Interviewer: The target is a DUF427 domain-containing protein from Algihabitans albus.

Target sequence: MAETKQKPRIDVVDLSETLEVLFNGEIITRSSRAKVLFEGSLPARYYVPASDVRLELLRPTATKTHCPWKGEANYFSIEVGGKVAEDAVWSYRNPIPEMTKIAGLLSFYPERVDKLHLV

Starting nanobody, numbered sequentially along the chain: QVKLEESGGGSVQTGGSLRLTCAASGRTSRLYAMGWFRQAPGKEREFVSGIRLYDGYTGYADSVKGRFTISRDNAKNTVDLQMNSLKPEDTAIYYCAASRHHDGFYYEEMYQYWGQGTQVTVSS

In silico complex, binder last:
């Protein structure tokens, strides 16, 4: 299988379907401009432009994580009414050069929202 | 803050079995994945096995596939590594690790919490 320290193959392509994310009765995003990121055998991740997301429902958090092949991710919670999905959204604002295609885009944990699906 | 405690290491002859357990305590609700890494003398630390906590997906390094099984007990916040058909090349310090990263699984750089390690020695 993979050699020790092998860099993962990462492919980013445009998604032809529309991505819809729902939380507590609200559409958080409905975007026809999503990109899909494939990284080895990891789950595919959908990235959407921030302008397609209801940003007024997002709350920046102090959480940061680091990926050597993408850079530093910043996180947001989603708040709708009194319900909060903690750290349910991430973004690479200044990714490494190889990942400029996802710079500033937003992606969601499917298990932390009510529904994440292609329509 | 998350604290990880390994147990179950030891010495065994070739062909034997061992079961490692990693107990997680503290703020575990944000963990995305847990896994096992190992480091043999003179070698780089390498991925052994991982489990994604929200759906139970498991992965294994090729060198251990079919011999090792990772499992979890959500009620006890533990992850076990059952190691069967052990070989001398499995001799290493085994580390439990946990990640908050949305893509954390295979790469040690994405793991924020680490146990102290437990020695596994497989003799001929």
């Amino acid at each position: 299988m993979a050699e020790t320290k092998q860099k993962p193959r990462i492919d980013v392509v445009d998604l032809s379907e529309t991505l819809e994310v729902l939380f507590n009765g609200e559409i958080i995003t409905r975007s026809s401009r999503a990109k899909v990121l494939f990284e080895g055998s990891l789950p595919a991740r959908y990235y959407v432009p921030a302008s397609d997301v209801r940003l007024e429902l997002l709350r920046p958090t102090a959480t940061k994580t680091h990926c050597p092949w993408k850079g530093e991710a910043n996180y947001f919670s989603i708040e709708v009414g009194g319900k909060v999905a903690e750290d349910a959204v991430w973004s690479y604002r200044n990714p490494i050069p190889e990942m400029t295609k996802i710079a500033g885009l937003l992606s969601f944990y499917p298990e932390r929202v009510d529904k994440l699906h292609l329509v | 803050q998350v604290k990880l405690e390994e147990s179950g290491g030891g010495s065994v002859q070739t062909g034997g079995s061992l079961r490692l357990t990693c107990a997680a305590s503290g703020r575990t609700s944000r963990l995305y994945a847990m896994g096992w890494f190992r480091q043999a003398p003179g070698k780089e630390r390498e991925f052994v096995s991982g489990i994604r906590l929200y759906d139970g997906y498991t992965g294994y390094a090729d060198s251990v596939k079919g011999r090792f099984t990772i499992s979890r007990d959500n009620a006890k916040n533990t992850v076990d590594l059952q190691m069967n058909s052990l070989k001398p090349e499995d001799t290493a310090i085994y580390y439990c690790a946990a990640s908050r990263h949305h893509d954390g699984f295979y790469y040690e750089e994405m793991y924020q919490y680490w146990g102290q390690g437990t020695q596994v020695t497989v003799s001929s």

Designer: All structures and outcomes here are computed predictions, not measurements.

Interviewer: What does Y107I do? The binder's Tyr107, in CDR3, rests against the target's Pro8 and Trp69.

Designer: It is predicted to destabilize the complex, so the starting design remains our template. Isoleucine keeps Trp69 and trades Pro8 for Pro68, while the binder's Tyr106 and Glu109 lose packing. The ring may suit this pose better.

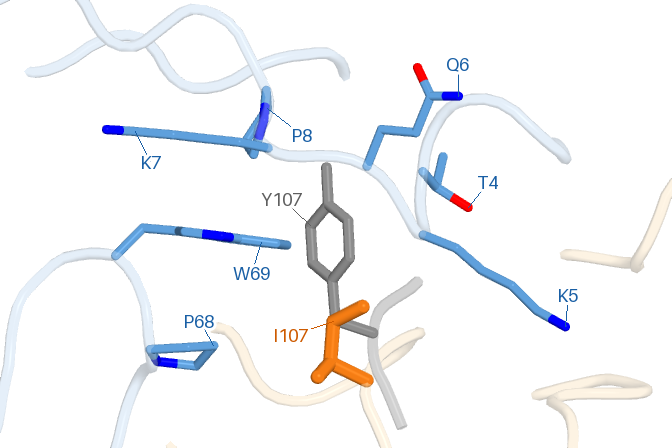
Y107I near target Pro8, Pro68 and Trp69, with the old side chain gray, the new one orange and target residues blue. In every panel, a dashed line is a polar contact in that particular model; the description keeps to bonds found in a majority of the models.

Interviewer: And D103G? Asp103 in CDR3 forms salt bridges with the target's Arg45 and Lys70, touches Leu42 and lies near the like-charged Glu39.

Designer: The modelled interaction gets much weaker, and the binder has no reliable placement. Pairing with those positive charges probably outweighs any repulsion from Glu39. Glycine may also loosen the loop.

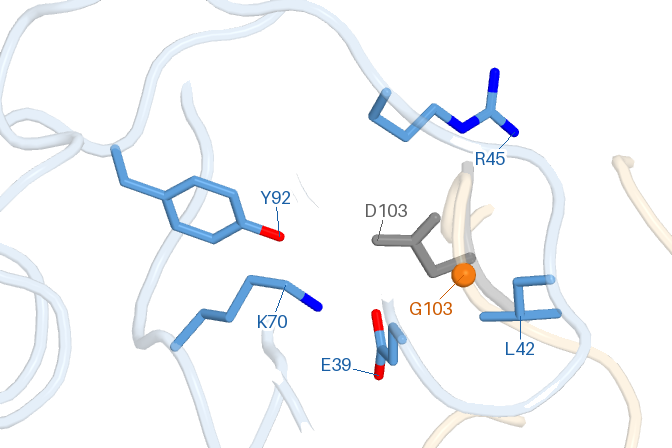
D103G with target Glu39, Leu42, Arg45 and Lys70.

Interviewer: What about Y106D? This CDR3 tyrosine hydrogen-bonds to the target's Ser41 and leans on Leu42.

Designer: The modelled interaction gets stronger, and this design becomes the template. Aspartate only grazes the target's Lys5, but the binder's Arg100 gains a hydrogen bond to Thr63 and a salt bridge to Asp87, and its His101 bonds to Thr65. Although Met110 loses the target's Trp69, the loop may settle better overall.

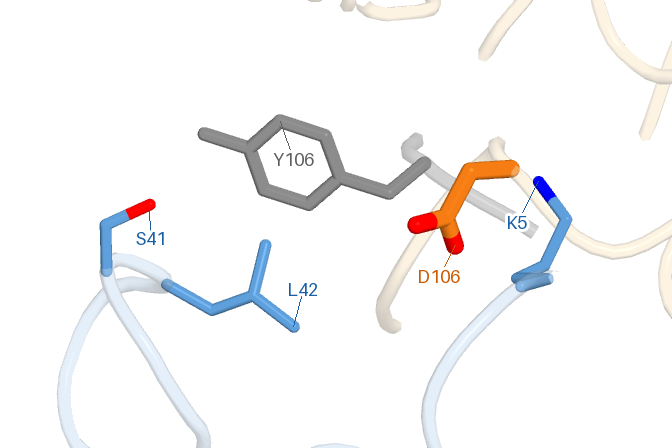
Y106D with target Lys5, Ser41 and Leu42.

Interviewer: Take R30L, in CDR1. Arg30 packs and pairs its charge with the target's Glu86. Its backbone bonds to the target's Arg112, another positive residue.

Designer: This substitution is predicted to stabilize the complex, and joins Y106D in the template. Leucine retains the packing and backbone bond, and the binder's Asp103 regains contact with Leu42. Relieving repulsion from Arg112 plausibly repays the lost salt bridge.

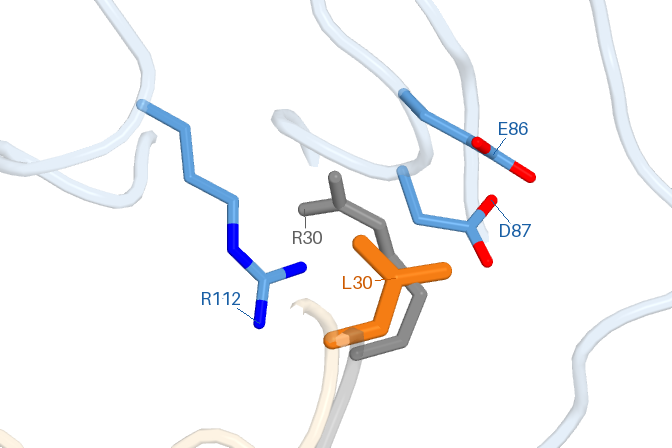
R30L with target Glu86, Asp87 and Arg112.

Interviewer: How does H102K fare? His102 in CDR3 hydrogen-bonds to the target's Tyr75, Trp90 and Tyr92, nestles against Trp90, Tyr92 and Tyr109, and binds Arg45 through its backbone.

Designer: The modelled interaction becomes far weaker, with no dependable pose. Histidine's flat ring can both donate and accept hydrogen bonds, a combination this aromatic pocket seems to need and lysine lacks.

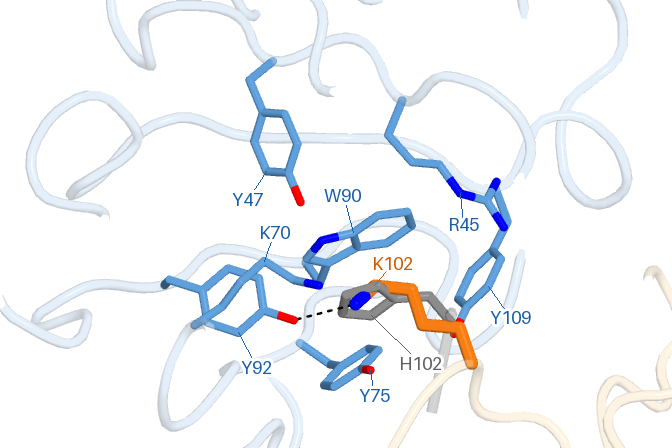
H102K with target Arg45, Tyr75, Trp90, Tyr92 and Tyr109.

Interviewer: And L30E? The binder's Leu30 lies against the target's Glu86, with its backbone bonded to Arg112.

Designer: That is predicted to destabilize the complex greatly, leaving its arrangement uncertain. Glutamate brings negative charge near the target's Glu86 and Asp87, which probably repel it.

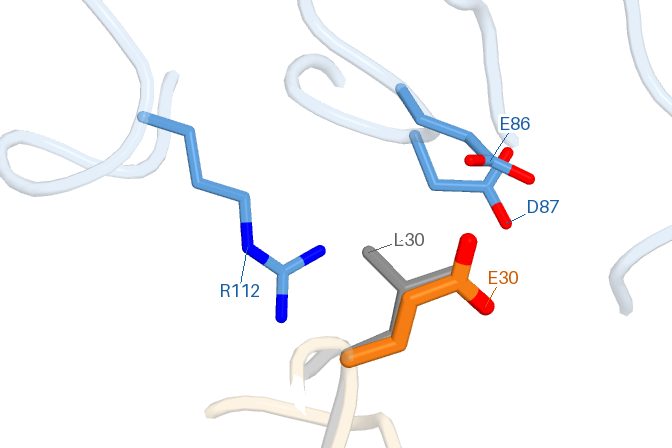
L30E, laid onto the earlier design's pose, with target Glu86, Asp87 and Arg112.

Interviewer: What about L30Y, replacing that same leucine beside Glu86 and Arg112?

Designer: The modelled interaction gets much weaker, so leucine stays. Tyrosine preserves leucine's contacts and even hydrogen-bonds to Glu86, so the contacts don't explain the loss. Its rigid bulk might be awkward here.

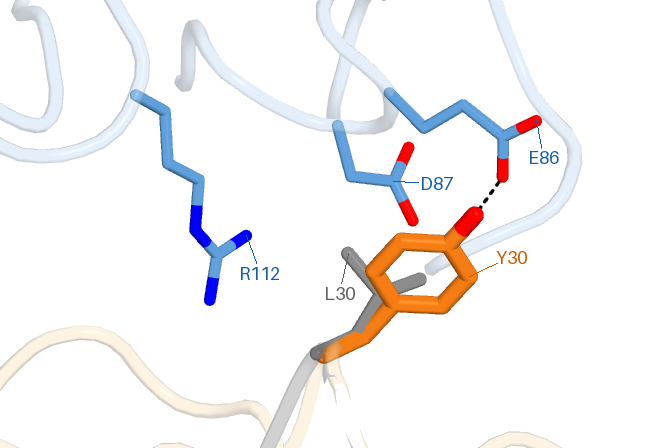
L30Y with target Glu86, Asp87 and Arg112.

Interviewer: What happens with H101Y? His101 in CDR3 sits against the target's Thr65 and Cys67 and hydrogen-bonds to Thr65.

Designer: It is predicted to destabilize the complex severely. Tyrosine still touches Thr65 but loses the hydrogen bond and Cys67. The binder shifts, and its Tyr107 stops packing against Trp69. The larger ring probably cannot fit where histidine does.

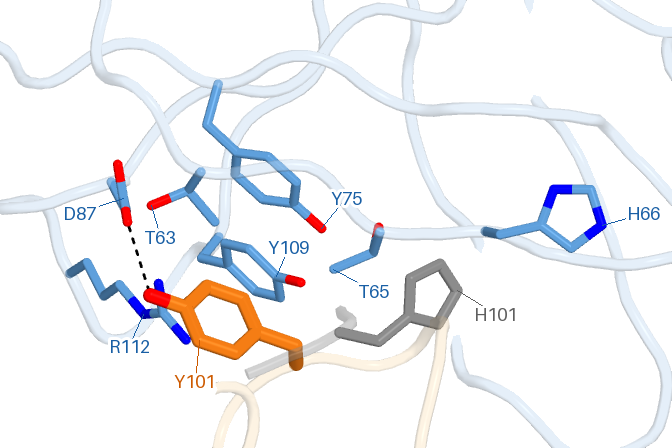
H101Y with target Thr63, Thr65, His66 and Tyr75.

Interviewer: And G104V, where a CDR3 glycine only brushes the target's Leu42?

Designer: The modelled interaction is about the same, and the template keeps glycine. Valine finds no consistent partner. The binder's Phe105 reaches Leu42 and Met110 reaches Pro68, but Arg100 loses packing with Thr63, and framework Glu46 nears the target's like-charged Glu3. These changes may cancel out.

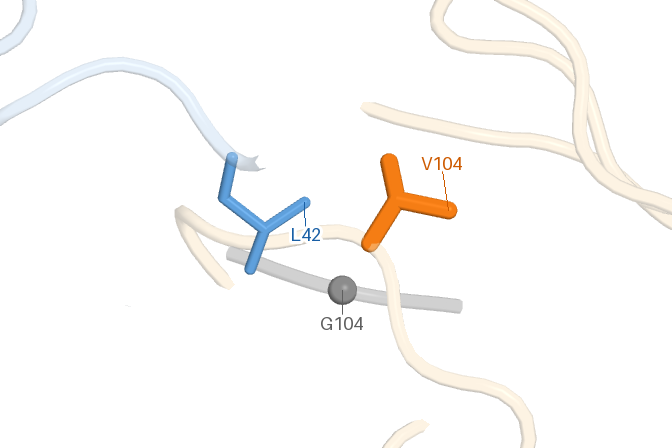
G104V with target Leu42.

Interviewer: How about H102I? The binder's histidine packs and hydrogen-bonds in the pocket of Tyr75, Trp90, Tyr92 and Tyr109.

Designer: The modelled interaction gets far weaker, and no convincing pose emerges. Branched, nonpolar isoleucine offers no side-chain hydrogen bonds, suggesting that hydrophobicity alone cannot satisfy this pocket.

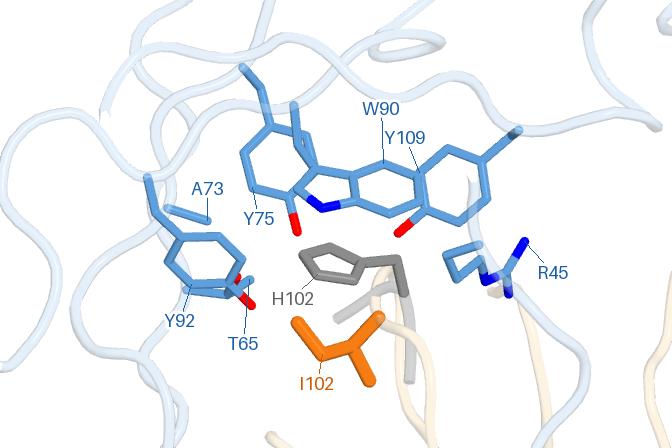
H102I with target Tyr75, Trp90, Tyr92 and Tyr109.

Interviewer: What does Y54V do in CDR2? In the template, Tyr54 makes only glancing contact with the target's Glu111.

Designer: It is predicted to stabilize the complex, and the template takes it on alongside R30L and Y106D. Valine packs against Glu111, perhaps because a compact side chain fits more closely against the glutamate's carbon stem.

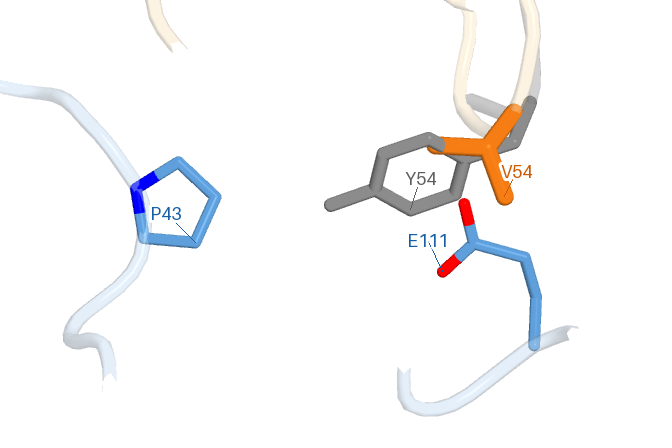
Y54V with target Pro43 and Glu111.

Interviewer: And H102I on this updated template, where His102 holds the same aromatic residues and Arg45?

Designer: Again the modelled interaction is much weaker, with no trustworthy placement. Valine in CDR2 apparently cannot make up for losing the histidine's bonds.

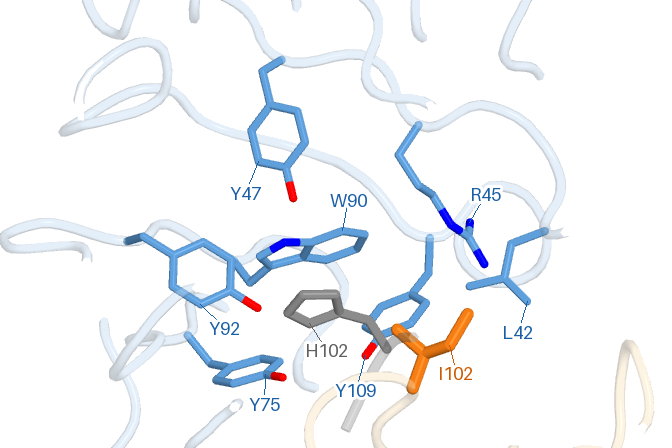
H102I with target Arg45, Tyr75, Trp90, Tyr92 and Tyr109.

Interviewer: What about M110F? Met110 in CDR3 contacts the target's Cys67.

Designer: Predicted stability is essentially unchanged, so methionine stays. Phenylalanine covers Cys67 and Pro68, but the binder's Tyr107 loses Pro68 and its hydrogen bond to Trp69. The ring seems to gain contact at its neighbor's expense.

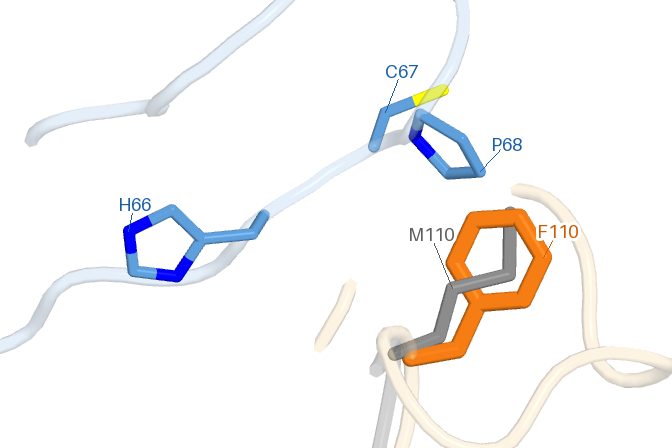
M110F with target His66, Cys67 and Pro68.

Interviewer: How does Y107I fare on the current template? Tyr107 now lies against the target's Lys5, Pro68 and Trp69, and hydrogen-bonds to Trp69 and the Gln6 backbone.

Designer: The modelled interaction hardly changes, and we keep tyrosine. Isoleucine retains only the Pro68 and Trp69 packing, which may be enough here. The contacts don't explain why the earlier penalty disappears, but a substitution's effect can depend on the surrounding design.

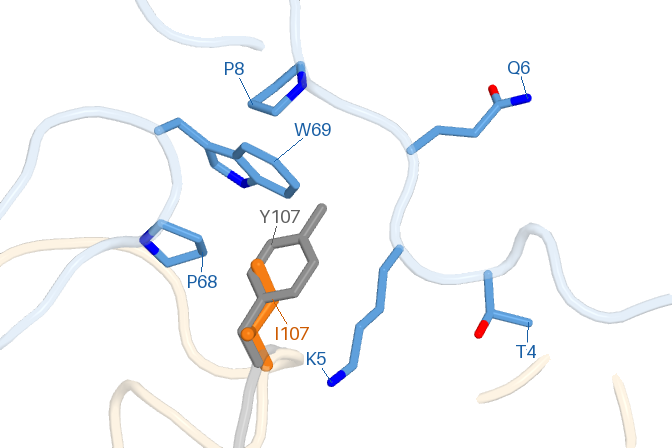
Y107I with target Lys5, Gln6, Pro68 and Trp69.

Interviewer: And Q112L? The binder's Gln112, in CDR3, just skims the target's Thr65.

Designer: This is predicted to destabilize the complex sharply. Leucine hardly reaches the target's Lys64, and although the binder's Tyr107 gains Thr4, its His101 loses Cys67. Such small changes don't readily account for the result. Glutamine may help hold the loop's shape.

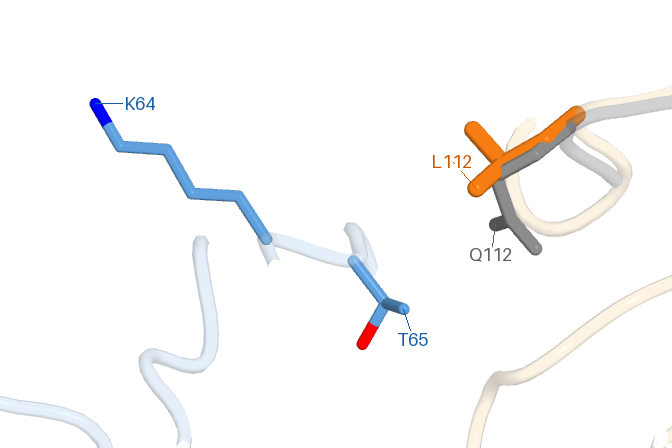
Q112L with target Lys64 and Thr65.

Interviewer: Which design is best overall?

Designer: The template carrying R30L, Y54V and Y106D. Its modelled interaction is far stronger than the starting design's, and its interface is confidently predicted.

Its sequence: QVKLEESGGGSVQTGGSLRLTCAASGRTSLLYAMGWFRQAPGKEREFVSGIRLVDGYTGYADSVKGRFTISRDNAKNTVDLQMNSLKPEDTAIYYCAASRHHDGFDYEEMYQYWGQGTQVTVSS

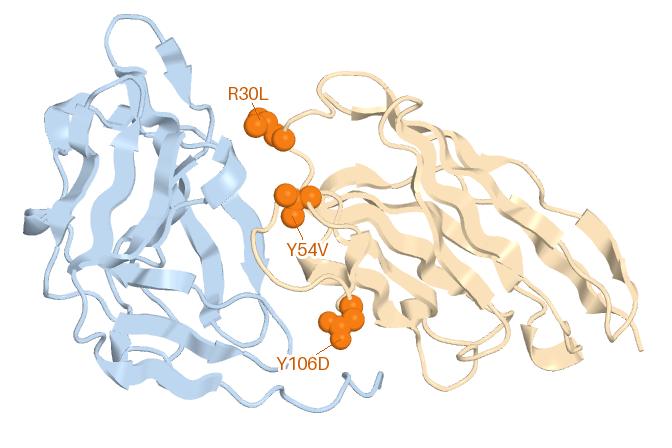
The whole final complex, with the target pale blue, the binder pale orange and side chains that differ from the start as orange spheres.

Interviewer: So what does this target want from a binder?

Designer: The predictions favor a polar core in CDR3: His102 in the target's aromatic pocket, Asp103 facing Arg45 and Lys70, and His101 against Thr65 and Cys67. The binder's Arg100 adds bonds to Thr63, Asp87 and Tyr109, though no design tests replacing it.

Around that core, they favor moderate or small nonpolar side chains, with Leu30 against the target's Glu86 and Val54 against Glu111. They also prefer aspartate to tyrosine at binder position 106. Positions 104, 107 and 110 tolerate the hydrophobic replacements tried, although at 107 that depends on the template.

They argue against lysine or isoleucine at 102, removing the acid at 103, tyrosine at 101, charge or an aromatic ring at 30, and leucine at 112, where even a residue with little target contact appears to matter.